A nanobody against a CsbD family protein

The starting design is a nanobody that lays its three binding loops, CDR1 to CDR3, and part of its framework against a small, largely helical CsbD family protein from Pseudomonadota. All structures here are predicted, and every verdict on binding comes from scoring their interfaces rather than from measurement.

Target: MNADELKGKWQQLVGKLREQWSKLTDDDWQQVKGNKDQLVGKIKERYGVEKEEVEKQLRDFFNKNKDDHQ

Starting design: EVQLVESGGGLVQPGRSLTLSCAASGFDFSLANMGWYRQAPGKQRELVAAIYDENPTYADSVKGRFTISRDNAKNSIYLQMNSLRPEDTALYYCAAVLLGDEGIYWGQGTQVTVSS

This is the structural model for those sequences.
Amino acid sequence: MNADELKGKWQQLVGKLREQWSKLTDDDWQQVKGNKDQLVGKIKERYGVEKEEVEKQLRDFFNKNKDDHQ
Amino acid sequence: EVQLVESGGGLVQPGRSLTLSCAASGFDFSLANMGWYRQAPGKQRELVAAIYDENPTYADSVKGRFTISRDNAKNSIYLQMNSLRPEDTALYYCAAVLLGDEGIYWGQGTQVTVSS
Repeated sequence: MNADELKGKWQQLVGKLREQWSKLTDDDWQQVKGNKDQLVGKIKERYGVEKEEVEKQLRDFFNKNKDDHQ
Repeated sequence: EVQLVESGGGLVQPGRSLTLSCAASGFDFSLANMGWYRQAPGKQRELVAAIYDENPTYADSVKGRFTISRDNAKNSIYLQMNSLRPEDTALYYCAAVLLGDEGIYWGQGTQVTVSS
């Protein structure tokens, strides 16, 4: 399958996510499946932080990892 | 349930334009990477355009002619195809890669035929 180009940039972002939230297990990540509520719930569960703080950290992460036009 | 539904294909003359649409559901757009692929008869499916983090990427053969865009309010991506050529004739697929899933999701495809 010649779909690897779509996955390549995505894998970079996924790697950074895994580094920042390293307490999530492989099974945790597999359960996310593109679902934001699942991601927030897993982070809350593993890190013991409130939903609002998790959402803030995710917003900050995605803003930092947007293309800065550099 | 992940669904990708393409539309906007058709028969057009060379030099004309078409806009393809892909409506997506079943996942959060912020947690996915999306793009357009195409497959001509007897050829491998090839990436046409992708839009990751608001930065589009294009195949060399469509640069300057095609524009990918994203509308989060409609959970949709689009492909504006200008200056169409017979070589652009293909089945065009919407594709998505979701956070936490190693597979790629495909739509059913919409046919674009460029001929006089």

Numbering runs sequentially along each chain, without an antibody scheme. Binder L31 in CDR1 rests among target G34, N35, K36, L39 and F62. Binder L99 in CDR3 meets target W10, L17, W29 and V32, while its backbone hydrogen-bonds to the target loop at K33 and G34. CDR2 reaches target W10, L13 and K66, and the framework lies against target A3, E5 and L6. Each variant is made from the best design so far, the incumbent, and compared with it.

The first variant combines Y to H at position 52 in CDR2 with A to G at position 95 in CDR3, and predicted affinity is essentially unchanged. Histidine keeps the tyrosine's contacts with target W10 and L13, suggesting that a smaller ring can serve here. Glycine gives up only a marginal touch on target L6. Neither swap is kept.

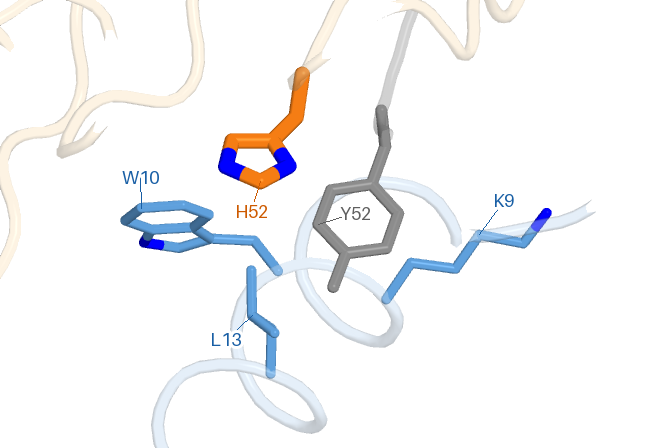
Y to H at binder position 52, with the old side chain in gray, the new one in orange and target K9, W10 and L13 in blue. Only one of the repeated predictions is pictured each time, with dashes for its possible hydrogen bonds; the description keeps to bonds found in a majority of the models.

With L to S at position 31 in CDR1, predicted affinity decreases sharply. The variant cannot be placed reliably on the target. Serine is short and polar, and probably cannot replace the leucine's hydrophobic packing against target L39 and F62. The leucine stays.

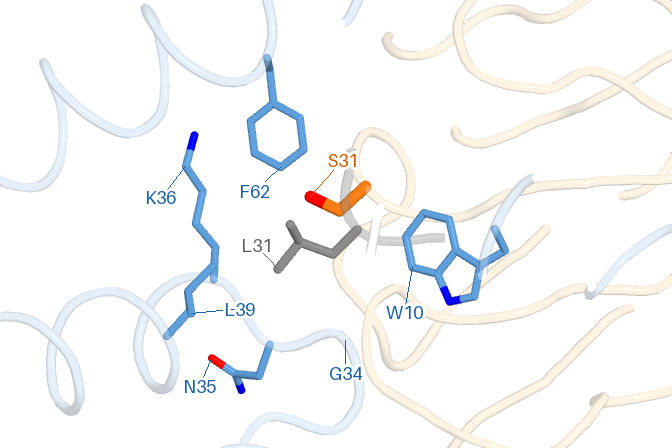
L to S at position 31, overlaid on the earlier pose, among target W10, G34, K36, L39 and F62.

Pairing F to Q at position 27 in CDR1 with A to V at position 95 leaves the design level by the score. Glutamine trades the phenylalanine's packing against target G34 for a hydrogen bond to the backbone of target K33, and valine makes fuller contact with target L6. Nearby backbone bonds are both made and broken, and the starting design remains the incumbent.

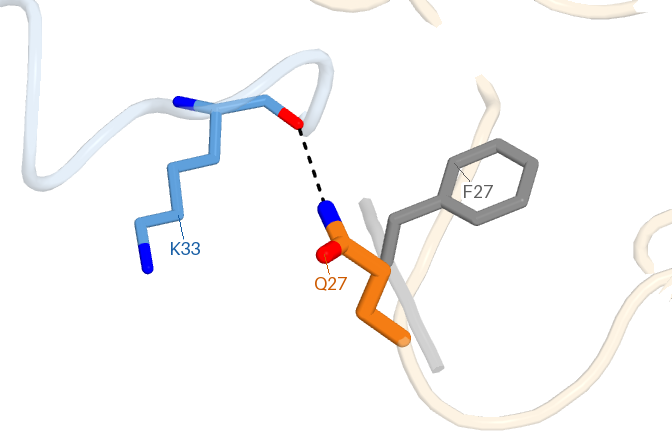
F to Q at position 27 beside target K33, with the old binder overlaid on the new pose.

Two CDR1 swaps, L to K at position 31 and M to Y at position 34, bring a large predicted loss and are dropped. No dependable pose emerges. Lysine would put a charge near hydrophobic target L39 and F62 and like-charged target K36, while tyrosine adds bulk where methionine only grazed target L6. The serine result makes the missing leucine a likely contributor.

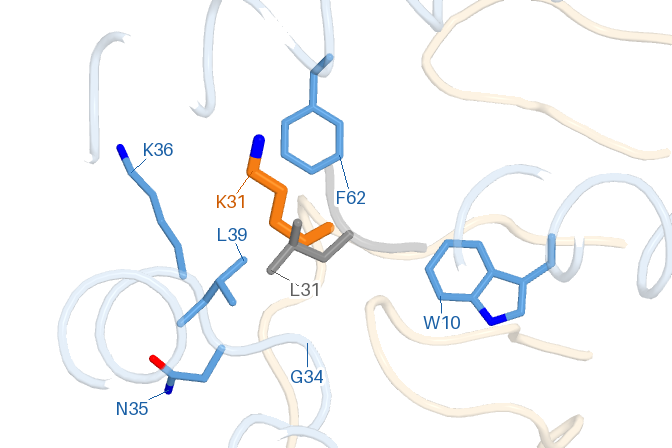
L to K at position 31, with target W10, G34, K36, L39 and F62.

The variant with T to D at position 57 in CDR2 and G to E at position 103 in CDR3 comes out ahead in the prediction. The old residues only brush target K9 and K7, respectively, and neither new one makes a consistent contact. Longer-range attraction to those lysines is plausible, but the contacts do not explain the gain. Both swaps pass into the new incumbent.

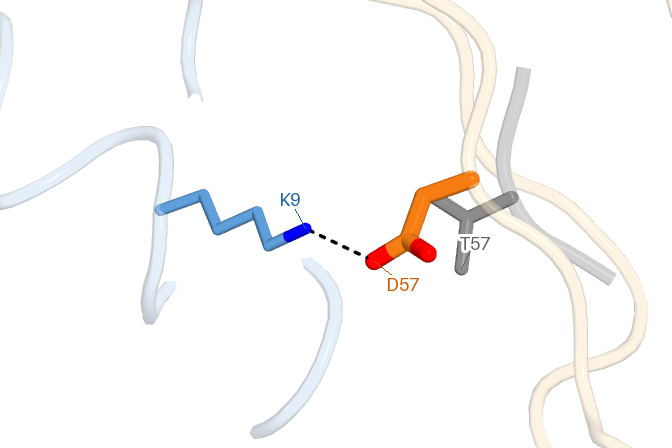
T to D at position 57, near target K9.

Combining A to L at position 32 in CDR1 with D to W at position 57 is predicted to impair binding severely. Alanine only skimmed target W10, and aspartate had no regular partner. Their bulkier replacements may crowd the interface, but the variant's placement is too uncertain to tell. The incumbent stands.

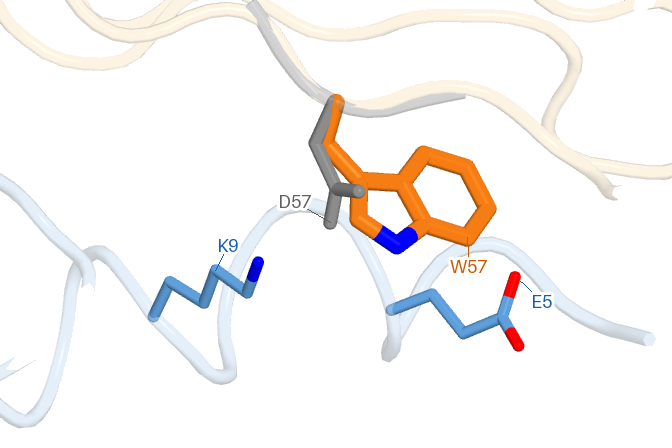
D to W at position 57, overlaid on the earlier pose, with target E5 and K9.

With N to I at position 33 in CDR1 and L to N at position 99 in CDR3, the design comes out far behind in the prediction and has no trustworthy pose. Isoleucine lacks the polar side chain of binder N33, a residue that hydrogen-bonded to the backbone of target L6. Asparagine at 99 seems poorly suited to the hydrophobic patch of target W10, V14, L17, W29 and V32. Either swap could be responsible, and both are discarded.

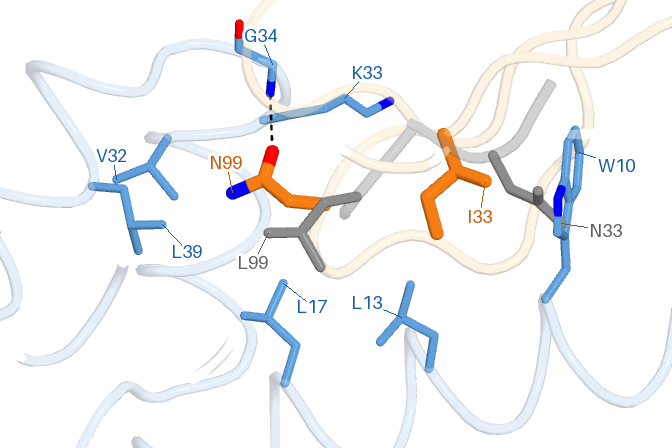
L to N at position 99 and N to I at position 33, with target W10, L13, L17, V32, K33 and G34.

A single swap in CDR1, F to V at position 29, is predicted to improve binding. Neither side chain makes lasting contact with the target. Next door, however, binder D28 gains a hydrogen bond to the backbone of target K36, so the smaller residue may let the loop settle differently. Binder L47 also reaches target M1, while binder V97 leaves target K7. This variant becomes the incumbent.

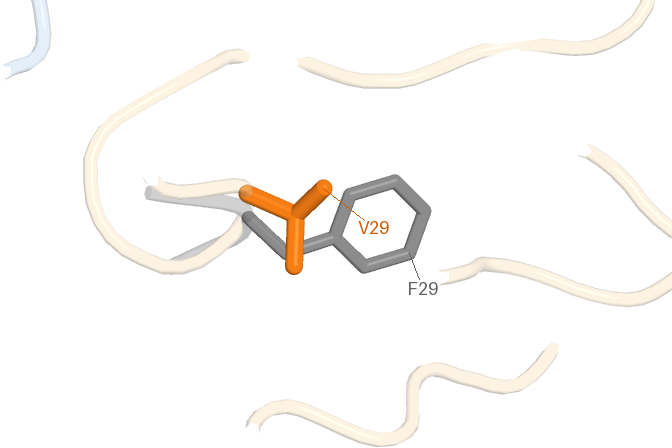
F to V at position 29, with no target residue close enough to be drawn.

Y to M at position 52, together with G to N at position 100 in CDR3, is inferior by the score. Methionine keeps target K9 and W10 but loses L13. Asparagine hydrogen-bonds to target R18 and leans on target W29, yet neighboring binder L99 loses its contact with target V32 and its backbone bond to target K33. The new contacts may come at the expense of existing ones, and neither swap is retained.

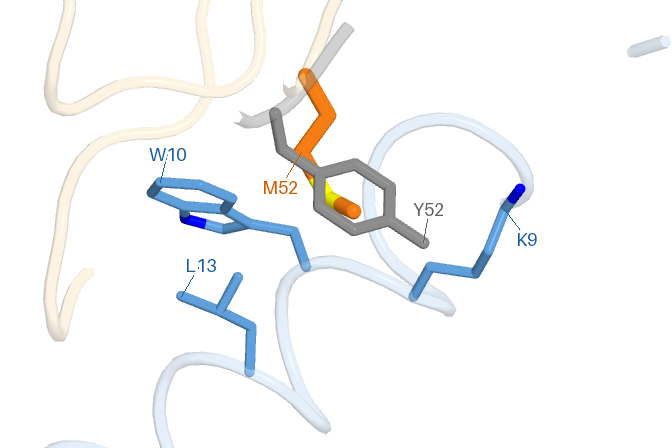
Y to M at position 52, with target K9, W10 and L13.

For D to G at position 57 with G to Y at position 100, the predicted loss is large. In the incumbent, binder D57 now forms a salt bridge with target K9, which glycine cannot make. Tyrosine presses against target W29 and Q30, hardly reached by the old glycine, but binder L99 loses target W29, perhaps displaced by the ring. The incumbent is unchanged.

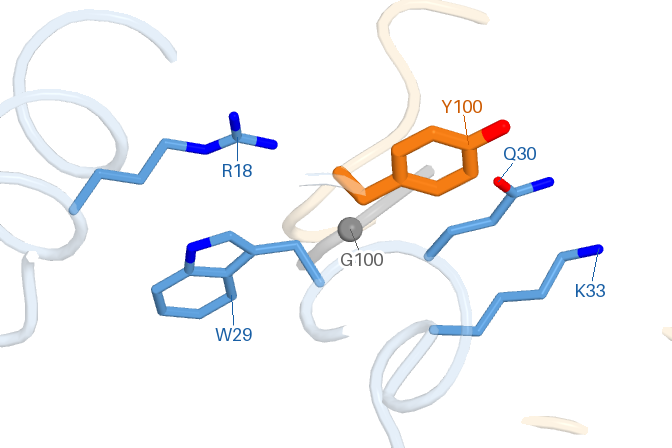
G to Y at position 100, with target R18, W29, Q30 and K33.

A to L at position 32 returns alongside L to D at position 98 in CDR3, and predicted affinity decreases greatly. The new leucine reaches target F62, and aspartate replaces packing against target K33 and G34 with a salt bridge to that lysine. The binder shifts, however, and its D28 loses hydrogen bonds to the backbone of target G34 and K36. The charge pair apparently fails to offset the rearrangement, and the variant is set aside.

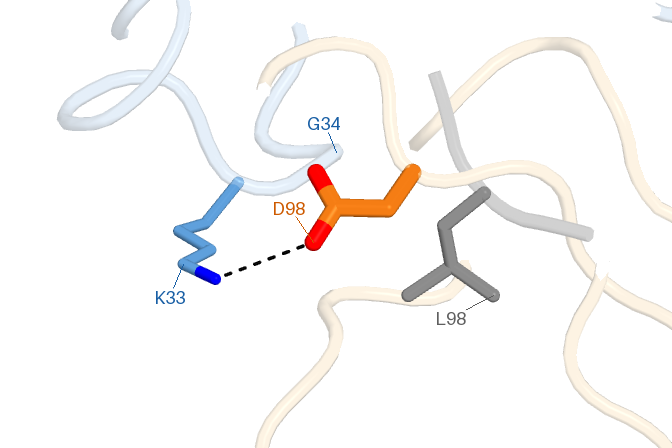
L to D at position 98, beside target K33 and G34.

Two CDR3 swaps, V to I at position 97 and I to E at position 104, bring a large predicted gain. Isoleucine at 97 keeps the valine's contact with target W10 but not L6. Glutamate turns simple packing against target K7 into a salt bridge, a natural match for lysine. Binder L47 gains target N2 and A3 and binder A50 gains target L6, as binder Y37 loses its packing there. The credit cannot be divided, and both swaps enter the incumbent.

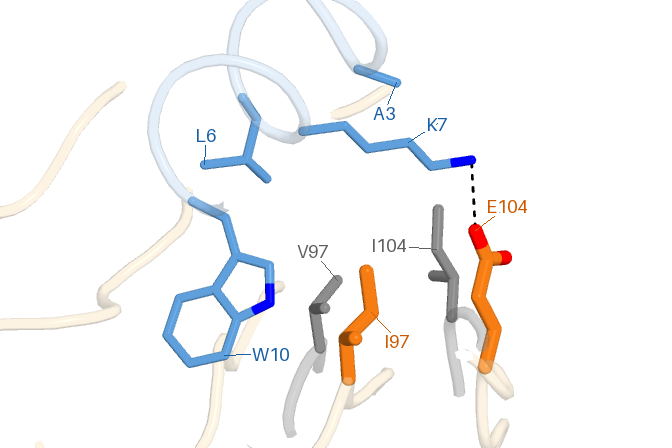
V to I at position 97 and I to E at position 104, with target A3, L6, K7 and W10.

On its own, L to H at position 98 is far inferior by the score and is not kept. Histidine still lies against target K33 and G34, but binder L99 loses its backbone bond to target K33, and binder N55 its hydrogen bond to target K66. The polar ring may fit this loop less well, although the contacts only partly explain so large a drop.

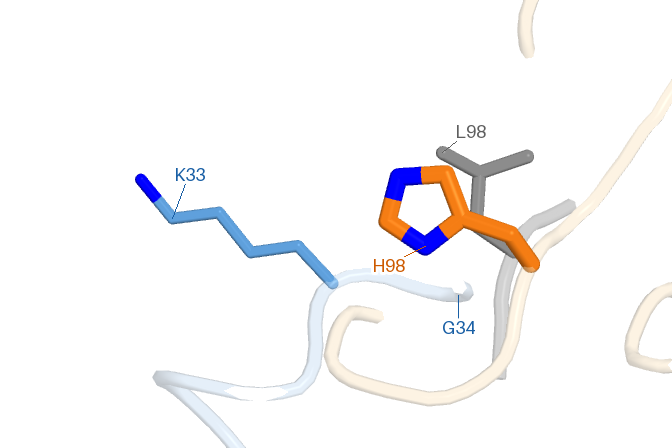
L to H at position 98, beside target K33 and G34.

D to T at position 28 in CDR1 with G to D at position 100 is predicted to impair binding greatly. Threonine preserves the aspartate's hydrogen bonds to target G34 and K36, while the new aspartate merely grazes target R18. Binder F27 and L31 both lose contact with target G34, hinting at a looser seat for CDR1, but the cause is unclear. Both swaps are dropped.

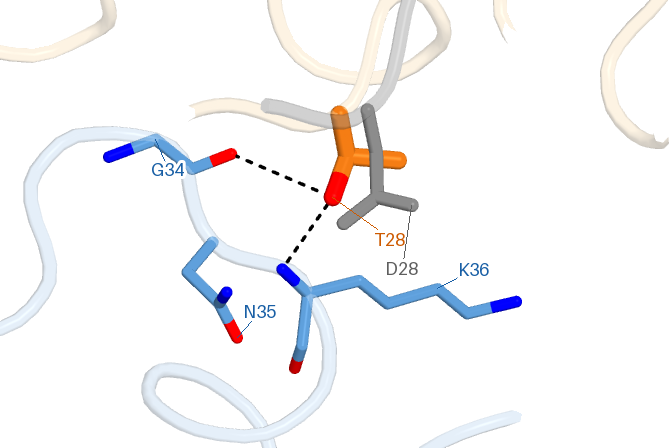
D to T at position 28, with target G34, N35 and K36.

The variant carrying L to I at position 98 and G to P at position 100 comes out behind in the prediction. Isoleucine, branched closer to the backbone, scarcely reaches target K33 and G34. Proline meets target W29 and Q30, while binder L99 loses target W29 and its backbone bond to target K33. Either change of shape could unsettle CDR3, and the incumbent holds.

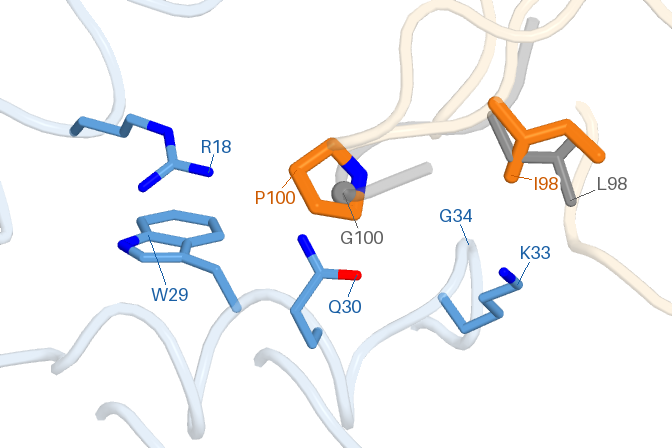
G to P at position 100 and L to I at position 98, with target R18, W29, Q30, K33 and G34.

Reverting D to T at position 57 makes no appreciable difference to predicted affinity. By this stage the aspartate touches target M1 and hydrogen-bonds to target H69, and threonine keeps only the former contact. The charge and the hydrogen bond thus seem dispensable in this setting. The incumbent retains D57.

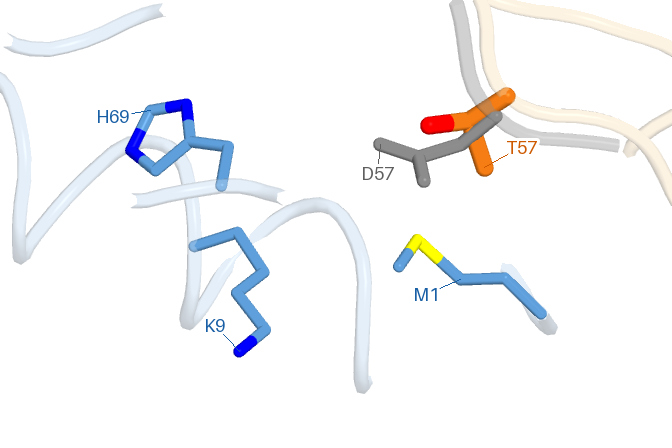
D to T at position 57, with target M1, K9 and H69.

D to Q at position 28, paired with G to P at position 100, gives a predicted loss. Glutamine holds the same contacts with target G34 and K36 as aspartate. Proline again meets target W29 as binder L99 loses it, which casts suspicion on the proline without isolating it. Neither swap is carried forward.

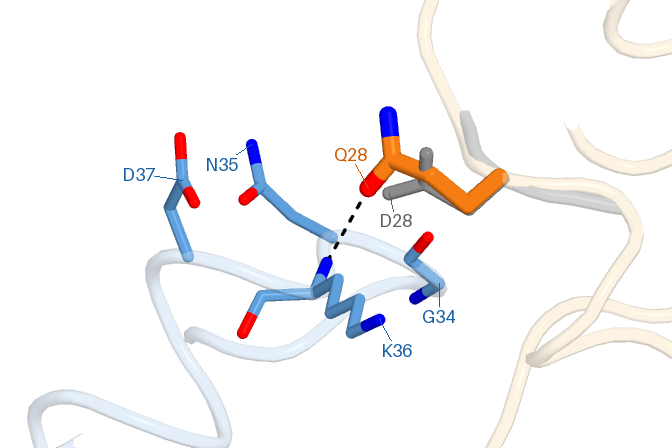
D to Q at position 28, with target G34, N35, K36 and D37.

The best design overall carries F to V at position 29, T to D at position 57, V to I at position 97, G to E at position 103 and I to E at position 104. It comes out far ahead of the start in the prediction, and its interface is modelled with confidence.

Final design: EVQLVESGGGLVQPGRSLTLSCAASGFDVSLANMGWYRQAPGKQRELVAAIYDENPDYADSVKGRFTISRDNAKNSIYLQMNSLRPEDTALYYCAAILLGDEEEYWGQGTQVTVSS

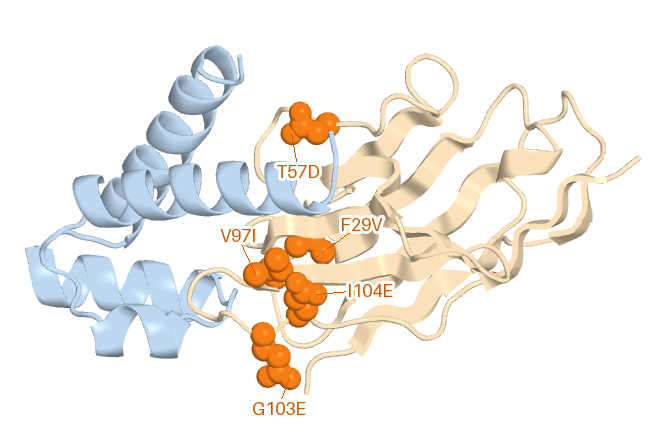
The final complex, with the target in pale blue, the binder in pale orange and the side chains that differ from the start as orange spheres.

Against this target, the predictions favor three binder leucines: L31 against target L39 and F62, L98 along target K33 and G34, and L99 among target W10, L17, W29 and V32. Single swaps support the first two, while the case for L99 rests on its contacts and a paired swap. Backbone hydrogen bonds from binder D28 and L99 hold the target loop around G34, and binder Y52 covers target W10 and L13, where histidine also appears acceptable.

Around this core, the predictions favor valine over phenylalanine at binder position 29, and isoleucine at 97 together with a glutamate at 104 facing target K7. Acidic residues at binder positions 57 and 103 help as a pair, though threonine later serves equally well at 57. Glycine is the safest choice at binder position 100, since every variant replacing it falls behind, albeit always with a second swap. Leucine at binder position 32 is suspect on the same terms. Above all, the predictions favor keeping polar or charged side chains out of the three leucine positions, and avoiding new contacts that disturb the packing of those leucines.